User: The target is a DUF5082 domain-containing protein from Bacillales.

Target sequence: MALLAALIAQLQLKKEQLRRLTVCAVNLGNLDGDFSQNRSLLEEPELTAKTWKGMLADKFLEYRDVMAVQYDDISSVQLALSRQMLSEKIAQIKLEIMALESSIAAERTRLAAIRAGKD

Starting minibinder: MSPFKKVKKSLKFYIKVLRELYDILKEEKEEKKDKAAGEESRALAAELYDMFEEFAKKLMEELKEK

The two are predicted to dock like this:
């Protein structure tokens, strides 16, 4: 009984970790779409005659270009790395859950055999 | 002005997701001796969090200027 209770507690802990990681994976997927959809917002507003200042406008456009490079790095490279790592961790925890479920089933069988031998 | 609000919101949310991921990996490291695998994943998540937080602060400062 003590071993079985410990295995069940470990299983519940890992299932909660899987649930939390799965929510993270959904949220990262939604963020990937958001970054893609919102990419064009970095190019707004367009400069018009009202905002036309030669040197000042050039500096503003330069800042926008720098921000776009960093935005693309995050949304294309860093986010992809985060999603890859998360996918691998989820797969690892699923395997741990299967092993715990197998250990719990084996312990239940062992306990049942002991009870039958007492009869 | 308004367009940058959406980008700022998405960046803030990404930081929150990275923090939750970091917290989960830290909990796993503390529960197990399989520290090498957990440490590698946690280190990557921490690096991504720090880099993104610095970038997000810079971007939010730039968006605040008029």
């Amino acid at each position: 009984m003590a071993l079985l209770a410990a295995l069940i507690a470990q299983l519940q802990l890992k299932k909660e970790q899987l649930r939390r990681l799965t929510v993270c994976a959904v949220n990262l997927g939604n963020l990937d779409g958001d970054f893609s959809q919102n990419r064009s917002l970095l190019e707004e507003p367009e400069l018009t005659a009202k905002t036309w200042k030669g040197m000042l406008a050039d500096k503003f456009l330069e800042y926008r270009d720098v921000m776009a490079v960093q935005y693309d790095d995050i949304s294309s490279v860093q986010l992809a790395l985060s999603r890859q790592m998360l996918s691998e961790k989820i797969a690892q925890i699923k395997l741990e859950i299967m092993a715990l479920e197998s250990s719990i089933a084996a312990e239940r069988t062992r306990l049942a055999a002991i009870r039958a031998g007492k009869d | 002005m308004s367009p940058f609000k959406k980008v700022k919101k998405s960046l803030k949310f990404y930081i929150k997701v990275l923090r939750e991921l970091y917290d989960i990996l830290k909990e796993e490291k503390e529960e197990k001796k399989d520290k090498a695998a957990g440490e590698e994943s946690r280190a990557l998540a921490a690096e991504l969090y720090d880099m993104f937080e610095e970038f997000a602060k810079k971007l939010m400062e730039e968006l605040k200027e008029k």

All structures and outcomes here are model predictions, untested by experiment.

What does E62H do? In the binder's third helix, Glu62 only grazes the target's Tyr63 and Met67.

Expert: The variant is superior by the score and becomes the incumbent. The pose shifts, and His62 rests on the target's Trp52. Ring-against-ring packing may help, though so may the repositioning.

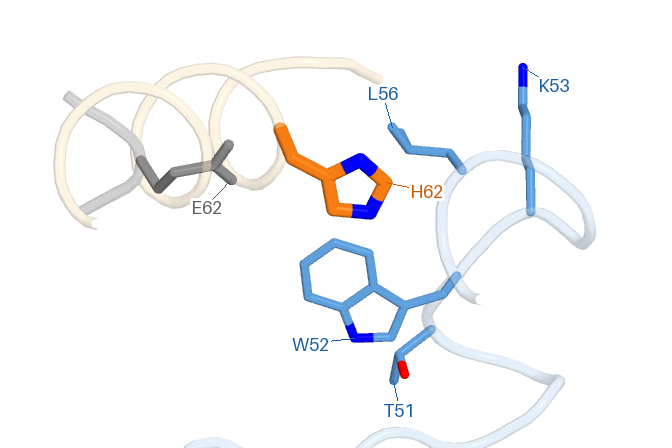
E62H near target Thr51 and Trp52, with the old binder overlaid on the new pose, the old side chain gray, the new one orange and target residues blue. Here and below, any dashes link polar atoms that lie close in one sampled model; only those that persist from model to model count as bonds in the text.

User: And F13W/F55W? Phe13, in the first helix, touches target Asn27 and Leu31; Phe55, in the third, touches target Phe60, Tyr63, Arg64 and Met67.

Expert: The pair comes out behind in the prediction, with no reliable pose. Either tryptophan could be too bulky for its site.

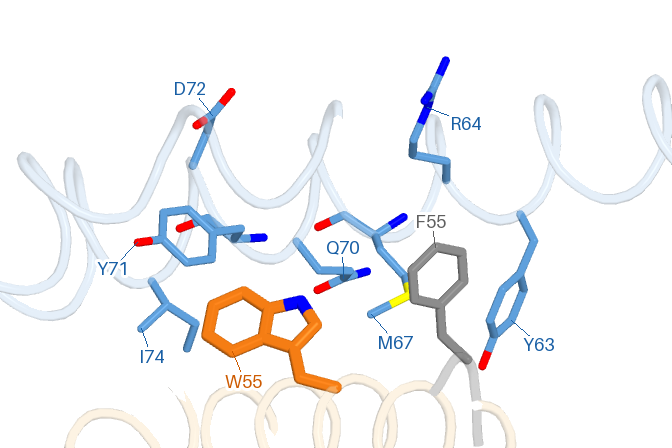
F55W overlaid on the earlier pose, near target Tyr63, Arg64 and Met67.

User: What about D34G? Asp34, in the binder's second helix, has no consistent target contact.

Expert: It is a predicted loss, and the docking becomes uncertain. Glycine's flexibility may loosen the helix.

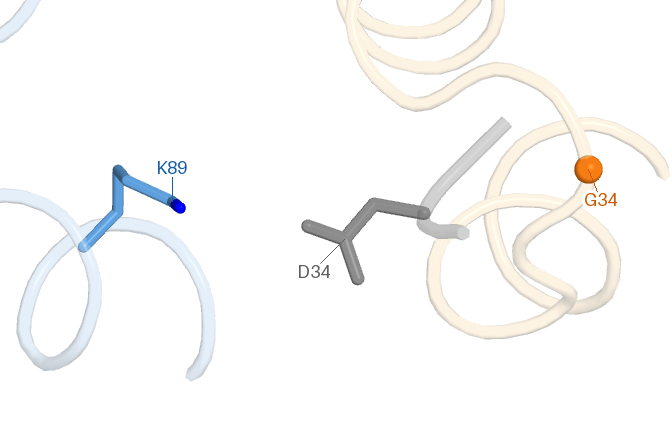
D34G overlaid on the earlier pose, near target Lys89.

User: F4Y/E47Q? Phe4, in a loop, brushes target Leu41 and Glu44, while Glu47, in the third helix, has no lasting contact.

Expert: The score is essentially level, so the incumbent stays. Tyr4 hydrogen-bonds to the backbone of target Glu44 and Gln47 skims target Gln70, with no evident net benefit.

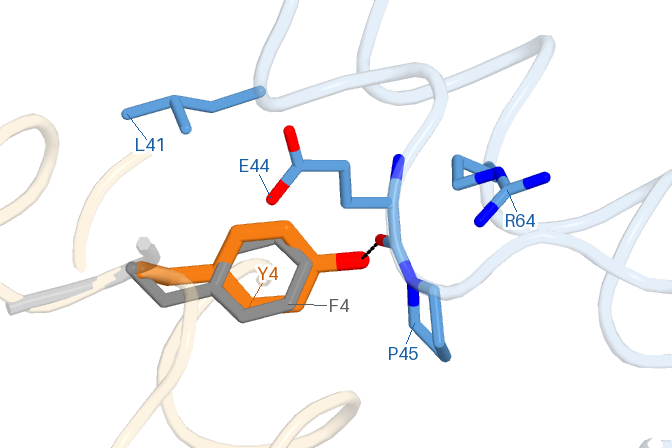
F4Y with target Leu41, Glu44 and Pro45.

User: How does E28S/L59W fare? Binder Glu28 forms salt bridges with target Lys14 and Lys89 but lies near the like-charged Glu96. Binder Leu59 sits against target Pro45 and Trp52.

Expert: Together they are predicted to boost binding, and both are kept. Ser28 hydrogen-bonds to target Gln17, binder Glu30 takes over the bridge to Lys89, and Trp59 adds target Phe60 to its partners. Relieved repulsion, broader aromatic packing or both could be responsible.

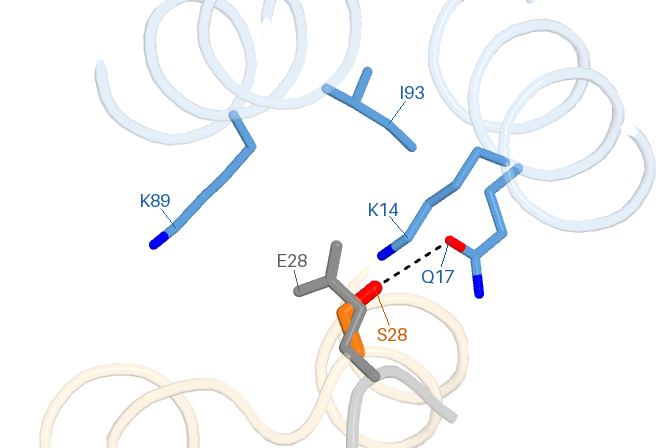
E28S with target Lys14, Gln17 and Lys89.

User: D23E? Asp23, in the first helix, just reaches target Arg20.

Expert: The prediction hardly moves, and Asp23 stays. The longer acid makes the same marginal contact.

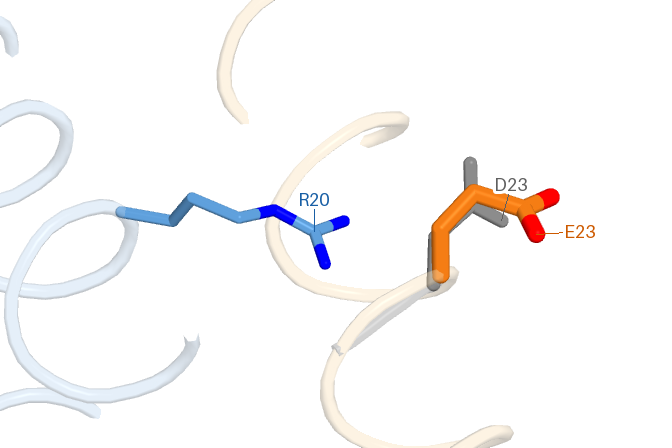
D23E beside target Arg20.

User: What happens with A37I/F55L? Ala37, in a loop, has no stable contact. Phe55 now lies against target Pro45, Phe60, Tyr63, Arg64 and Met67.

Expert: This variant comes out ahead in the prediction and is the new incumbent. Ile37 reaches target Met85, while Leu55 keeps all those partners except Pro45. The added hydrophobic contact may help, but neither swap is tested alone.

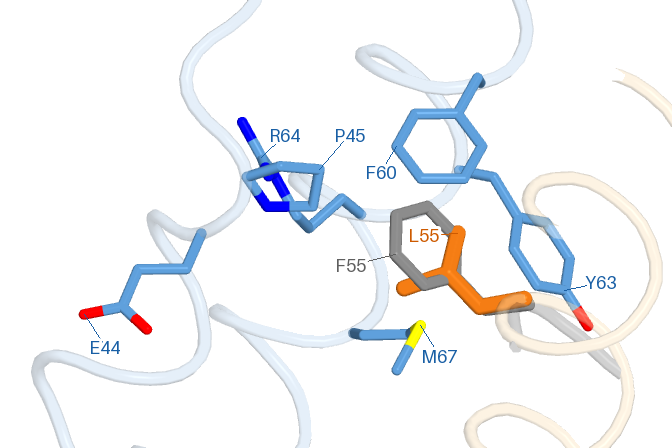
F55L among target Pro45, Phe60, Tyr63, Arg64 and Met67.

User: L11Q/L21I? In the binder's first helix, Leu11 touches target Phe35 and Leu21 touches target Met85.

Expert: That is a large predicted loss, leaving no dependable pose. Polar glutamine may suit Phe35 poorly, or isoleucine's branch near the backbone may fit badly.

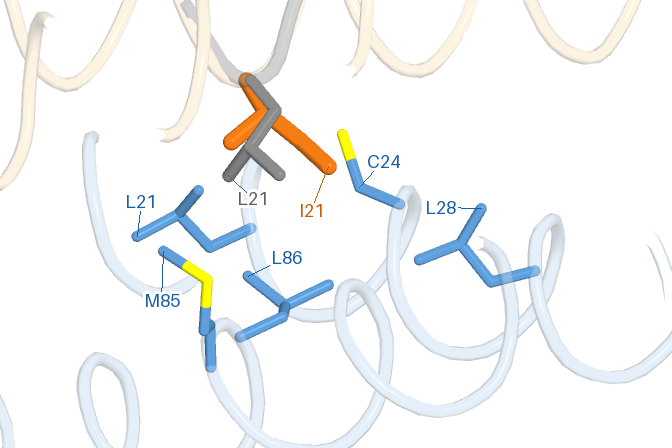
Binder swap L21I with target Leu21, Met85 and Leu86.

User: And V7L, where binder Val7 meets target Leu41 and Tyr71?

Expert: It ties with the incumbent and is set aside. Leu7 also reaches target Asn38 and Leu42, so extra contact does not always register as a gain.

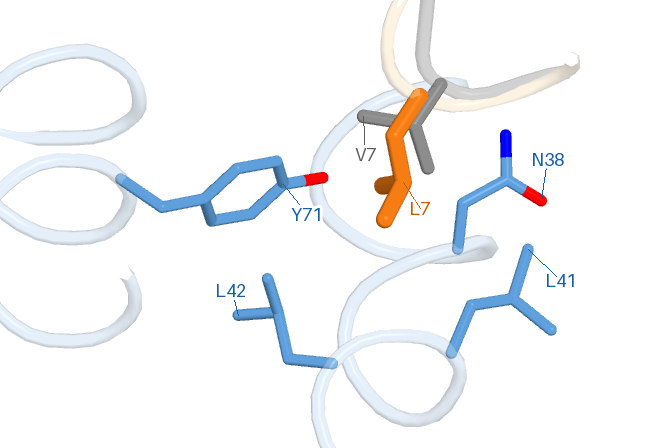
V7L with target Asn38, Leu41, Leu42 and Tyr71.

User: E47R reverses a charge where binder Glu47 now grazes target Gln70. Does that matter?

Expert: Not appreciably by the score, so Glu47 remains. Arg47 grazes the same residue, suggesting that the sign of the charge matters little here.

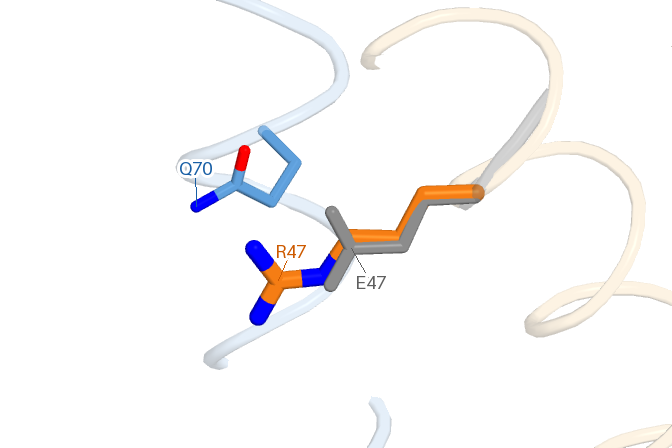
E47R beside target Gln70.

User: What about L11I alone, at the contact with target Phe35?

Expert: The result is a draw, and Leu11 stays. Ile11 touches Phe35 more lightly, but a similar hydrophobic side chain seems tolerated.

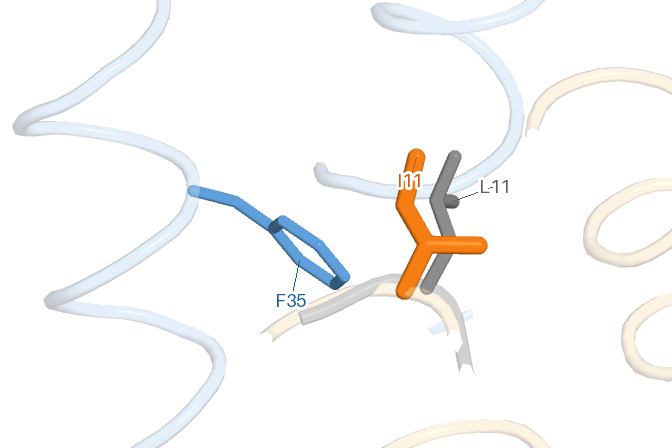
L11I beside target Phe35.

User: E20W? Binder Glu20 forms a salt bridge with target Arg20 and leans on target Cys24.

Expert: It is predicted to diminish binding sharply, and no convincing pose emerges. Tryptophan cannot pair with arginine's charge as an acid does, and its bulk may crowd the site.

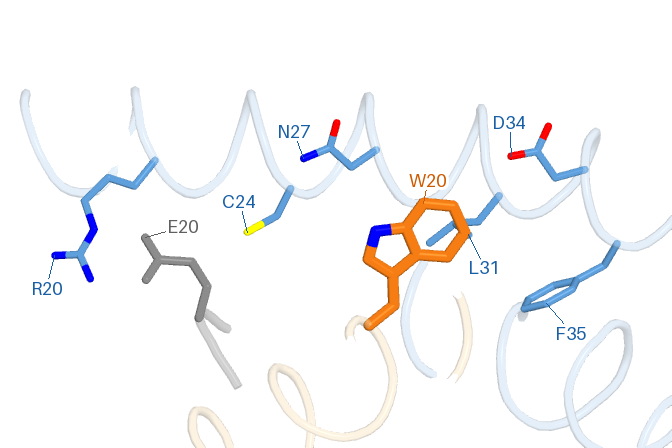
E20W overlaid on the earlier pose, near target Arg20, Cys24 and Asn27.

User: How about L21F, changing the binder leucine that lies on target Met85?

Expert: The variant scores about the same and is not adopted. Phe21 spreads across target Leu21, Met85, Leu86 and Lys89, yet that wider coverage brings no clear advantage.

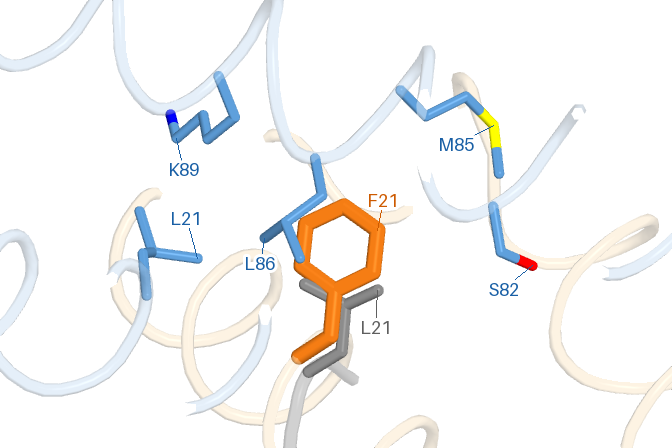
Binder swap L21F with target Leu21, Met85, Leu86 and Lys89.

User: E27Q/L55M? Binder Glu27 bridges to target Arg20, and binder Leu55 contacts target Phe60, Tyr63, Arg64 and Met67.

Expert: This pair is far inferior by the score. Gln27 trades the salt bridge for a hydrogen bond to target Gln17, and binder Glu30 loses its bridge to Lys89. Met55 keeps the same partners. Lost charge pairing is a plausible cause, though methionine's flexibility could also cost something.

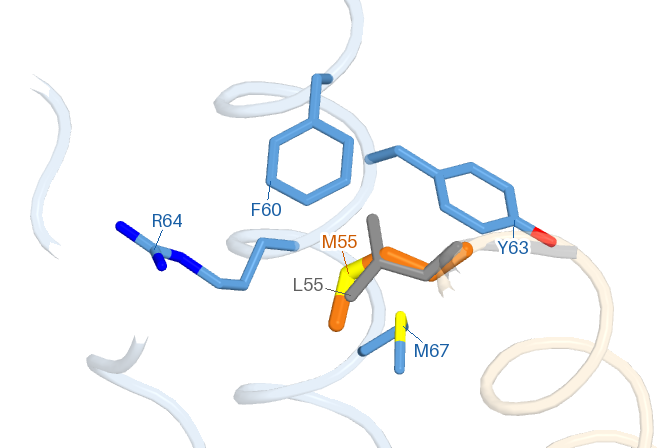
L55M among target Phe60, Tyr63, Arg64 and Met67.

User: And L21Y, again replacing the binder leucine on target Met85?

Expert: It is a predicted gain, and Tyr21 joins the incumbent. It covers target Leu21, Met85, Leu86 and Lys89, just as phenylalanine does, so those contacts alone do not explain the difference. Elsewhere, binder Tyr14 and Glu27 gain hydrogen bonds to target Ser82 and Gln17, which may reflect better seating of the first helix.

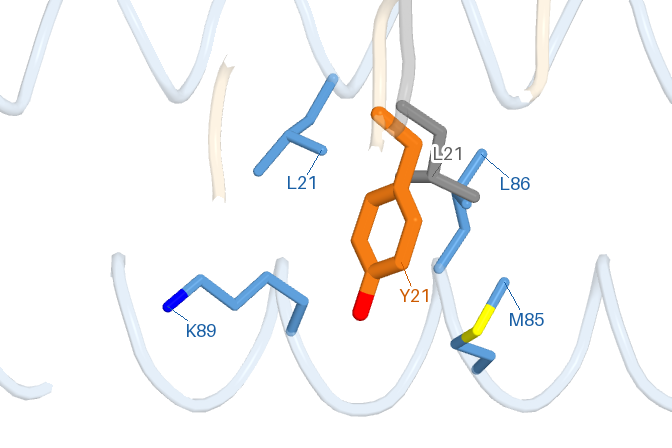
Binder swap L21Y with target Leu21, Met85, Leu86 and Lys89.

User: Y14L/L48V? Tyr14 touches target Leu28, Leu31, Ile74 and Leu79 and hydrogen-bonds to Ser82. Leu48, in the third helix, touches target Met67, Gln70, Tyr71 and Ile74.

Expert: The variant falls far behind in the prediction. Leu14 reaches only target Leu31 and Phe35, without the hydrogen bond, and Val48 keeps only Gln70 and Ile74. Both smaller side chains probably leave hydrophobic surface uncovered, and their effects cannot be separated.

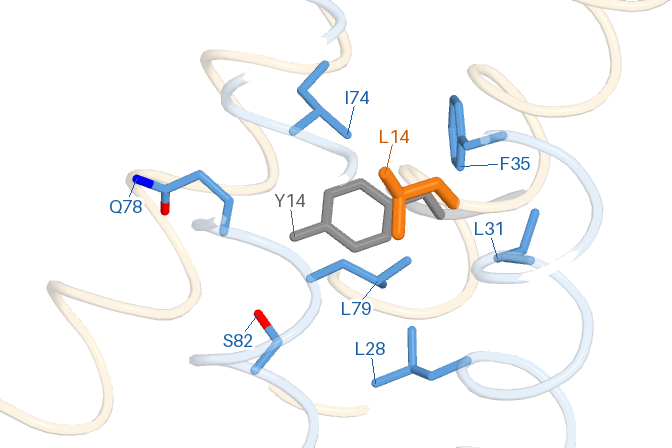
Y14L with target Leu28, Leu31, Phe35, Ile74, Leu79 and Ser82.

User: What does Y49N do? Tyr49, in the third helix, makes no regular contact with the target.

Expert: It is predicted to diminish binding greatly. Asn49 makes no such contact either, so the interface offers no explanation. Tyrosine may support the binder's own fold, and asparagine is a poor helix former.

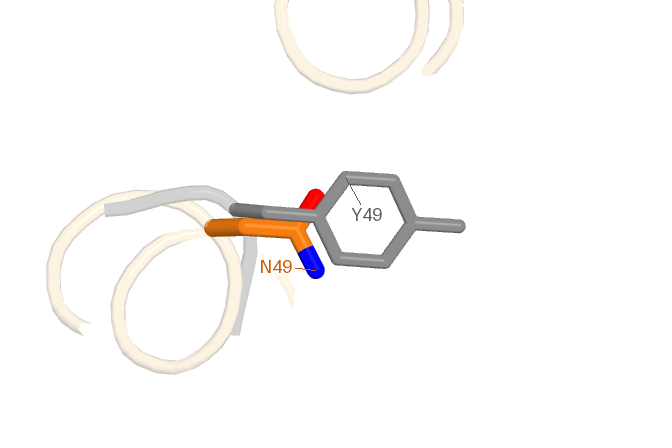
Y49N, with no target residue close enough to draw.

User: E47A, at the binder's glancing contact with target Gln70?

Expert: Alanine is inferior by the score, and the contact disappears. Since glutamine and arginine appear tolerated, a long polar side chain may matter more than any particular charge.

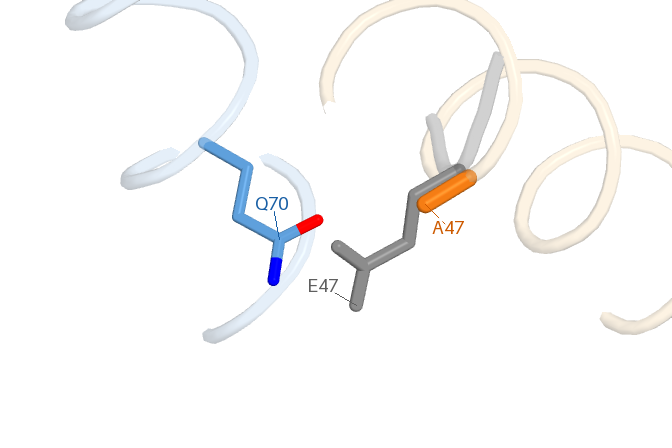
E47A near target Gln70.

User: D23A/I24V? Binder Asp23 brushes target Arg20, and binder Ile24 nestles against target Gln17, Arg20 and Leu21.

Expert: The pair is a predicted loss, so the incumbent stands. Both positions keep their partners, but binder Glu27 loses its hydrogen bond to Gln17. Less negative charge near Arg20 or looser packing by valine could account for it.

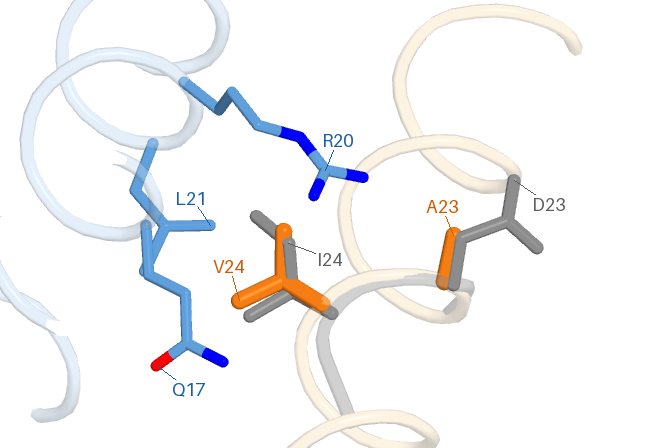
I24V and D23A with target Gln17, Arg20 and Leu21.

User: Which design is best overall?

Expert: The one carrying E62H/E28S/L59W/A37I/F55L/L21Y. It is far superior to the start by the score, and its interface is modelled with confidence.

Final sequence: MSPFKKVKKSLKFYIKVLREYYDILKESKEEKKDKAIGEESRALAAELYDMFEELAKKWMEHLKEK

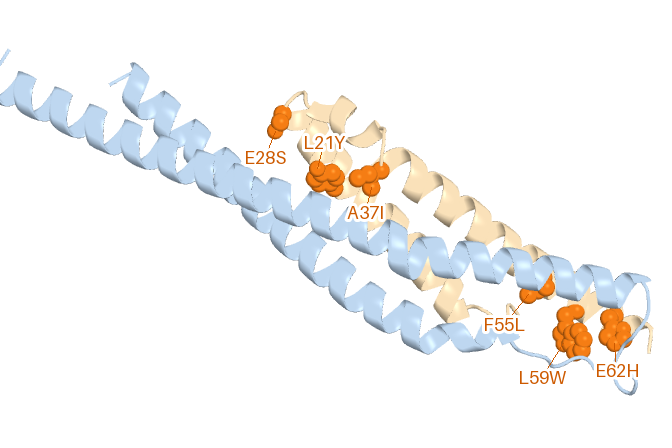
The final complex, with the target pale blue, the binder pale orange and side chains changed from the start as orange spheres.

User: So what does this target want from a binder?

Expert: The predictions favor two largely hydrophobic helical faces, edged with charge pairs. On the binder's first helix, that means nonpolar side chains at 7 and 11 for target Leu41 and Phe35, Tyr14 reaching among the target's leucines to Ser82, and tyrosine at 21 over Met85 and Leu86. Acids at binder positions 20 and 27 pair with target Arg20, and Glu30 pairs with target Lys89.

On the third helix, binder Leu48, Met51, Phe52 and Leu55 cover the patch around target Met67, while Trp59 and His62 bring rings against target Trp52. Binder Ile37 adds packing on Met85 from a loop. Support for several of these comes only from paired swaps or modelled contacts.

The predictions argue against tryptophan at binder position 20 and alanine at 47 and, less conclusively, against enlarging 13 and 55 together, shrinking 14 and 48 together, or removing acids near target Arg20. They also favor keeping binder Asp34 and Tyr49, where swaps fare poorly even without a steady target contact to lose.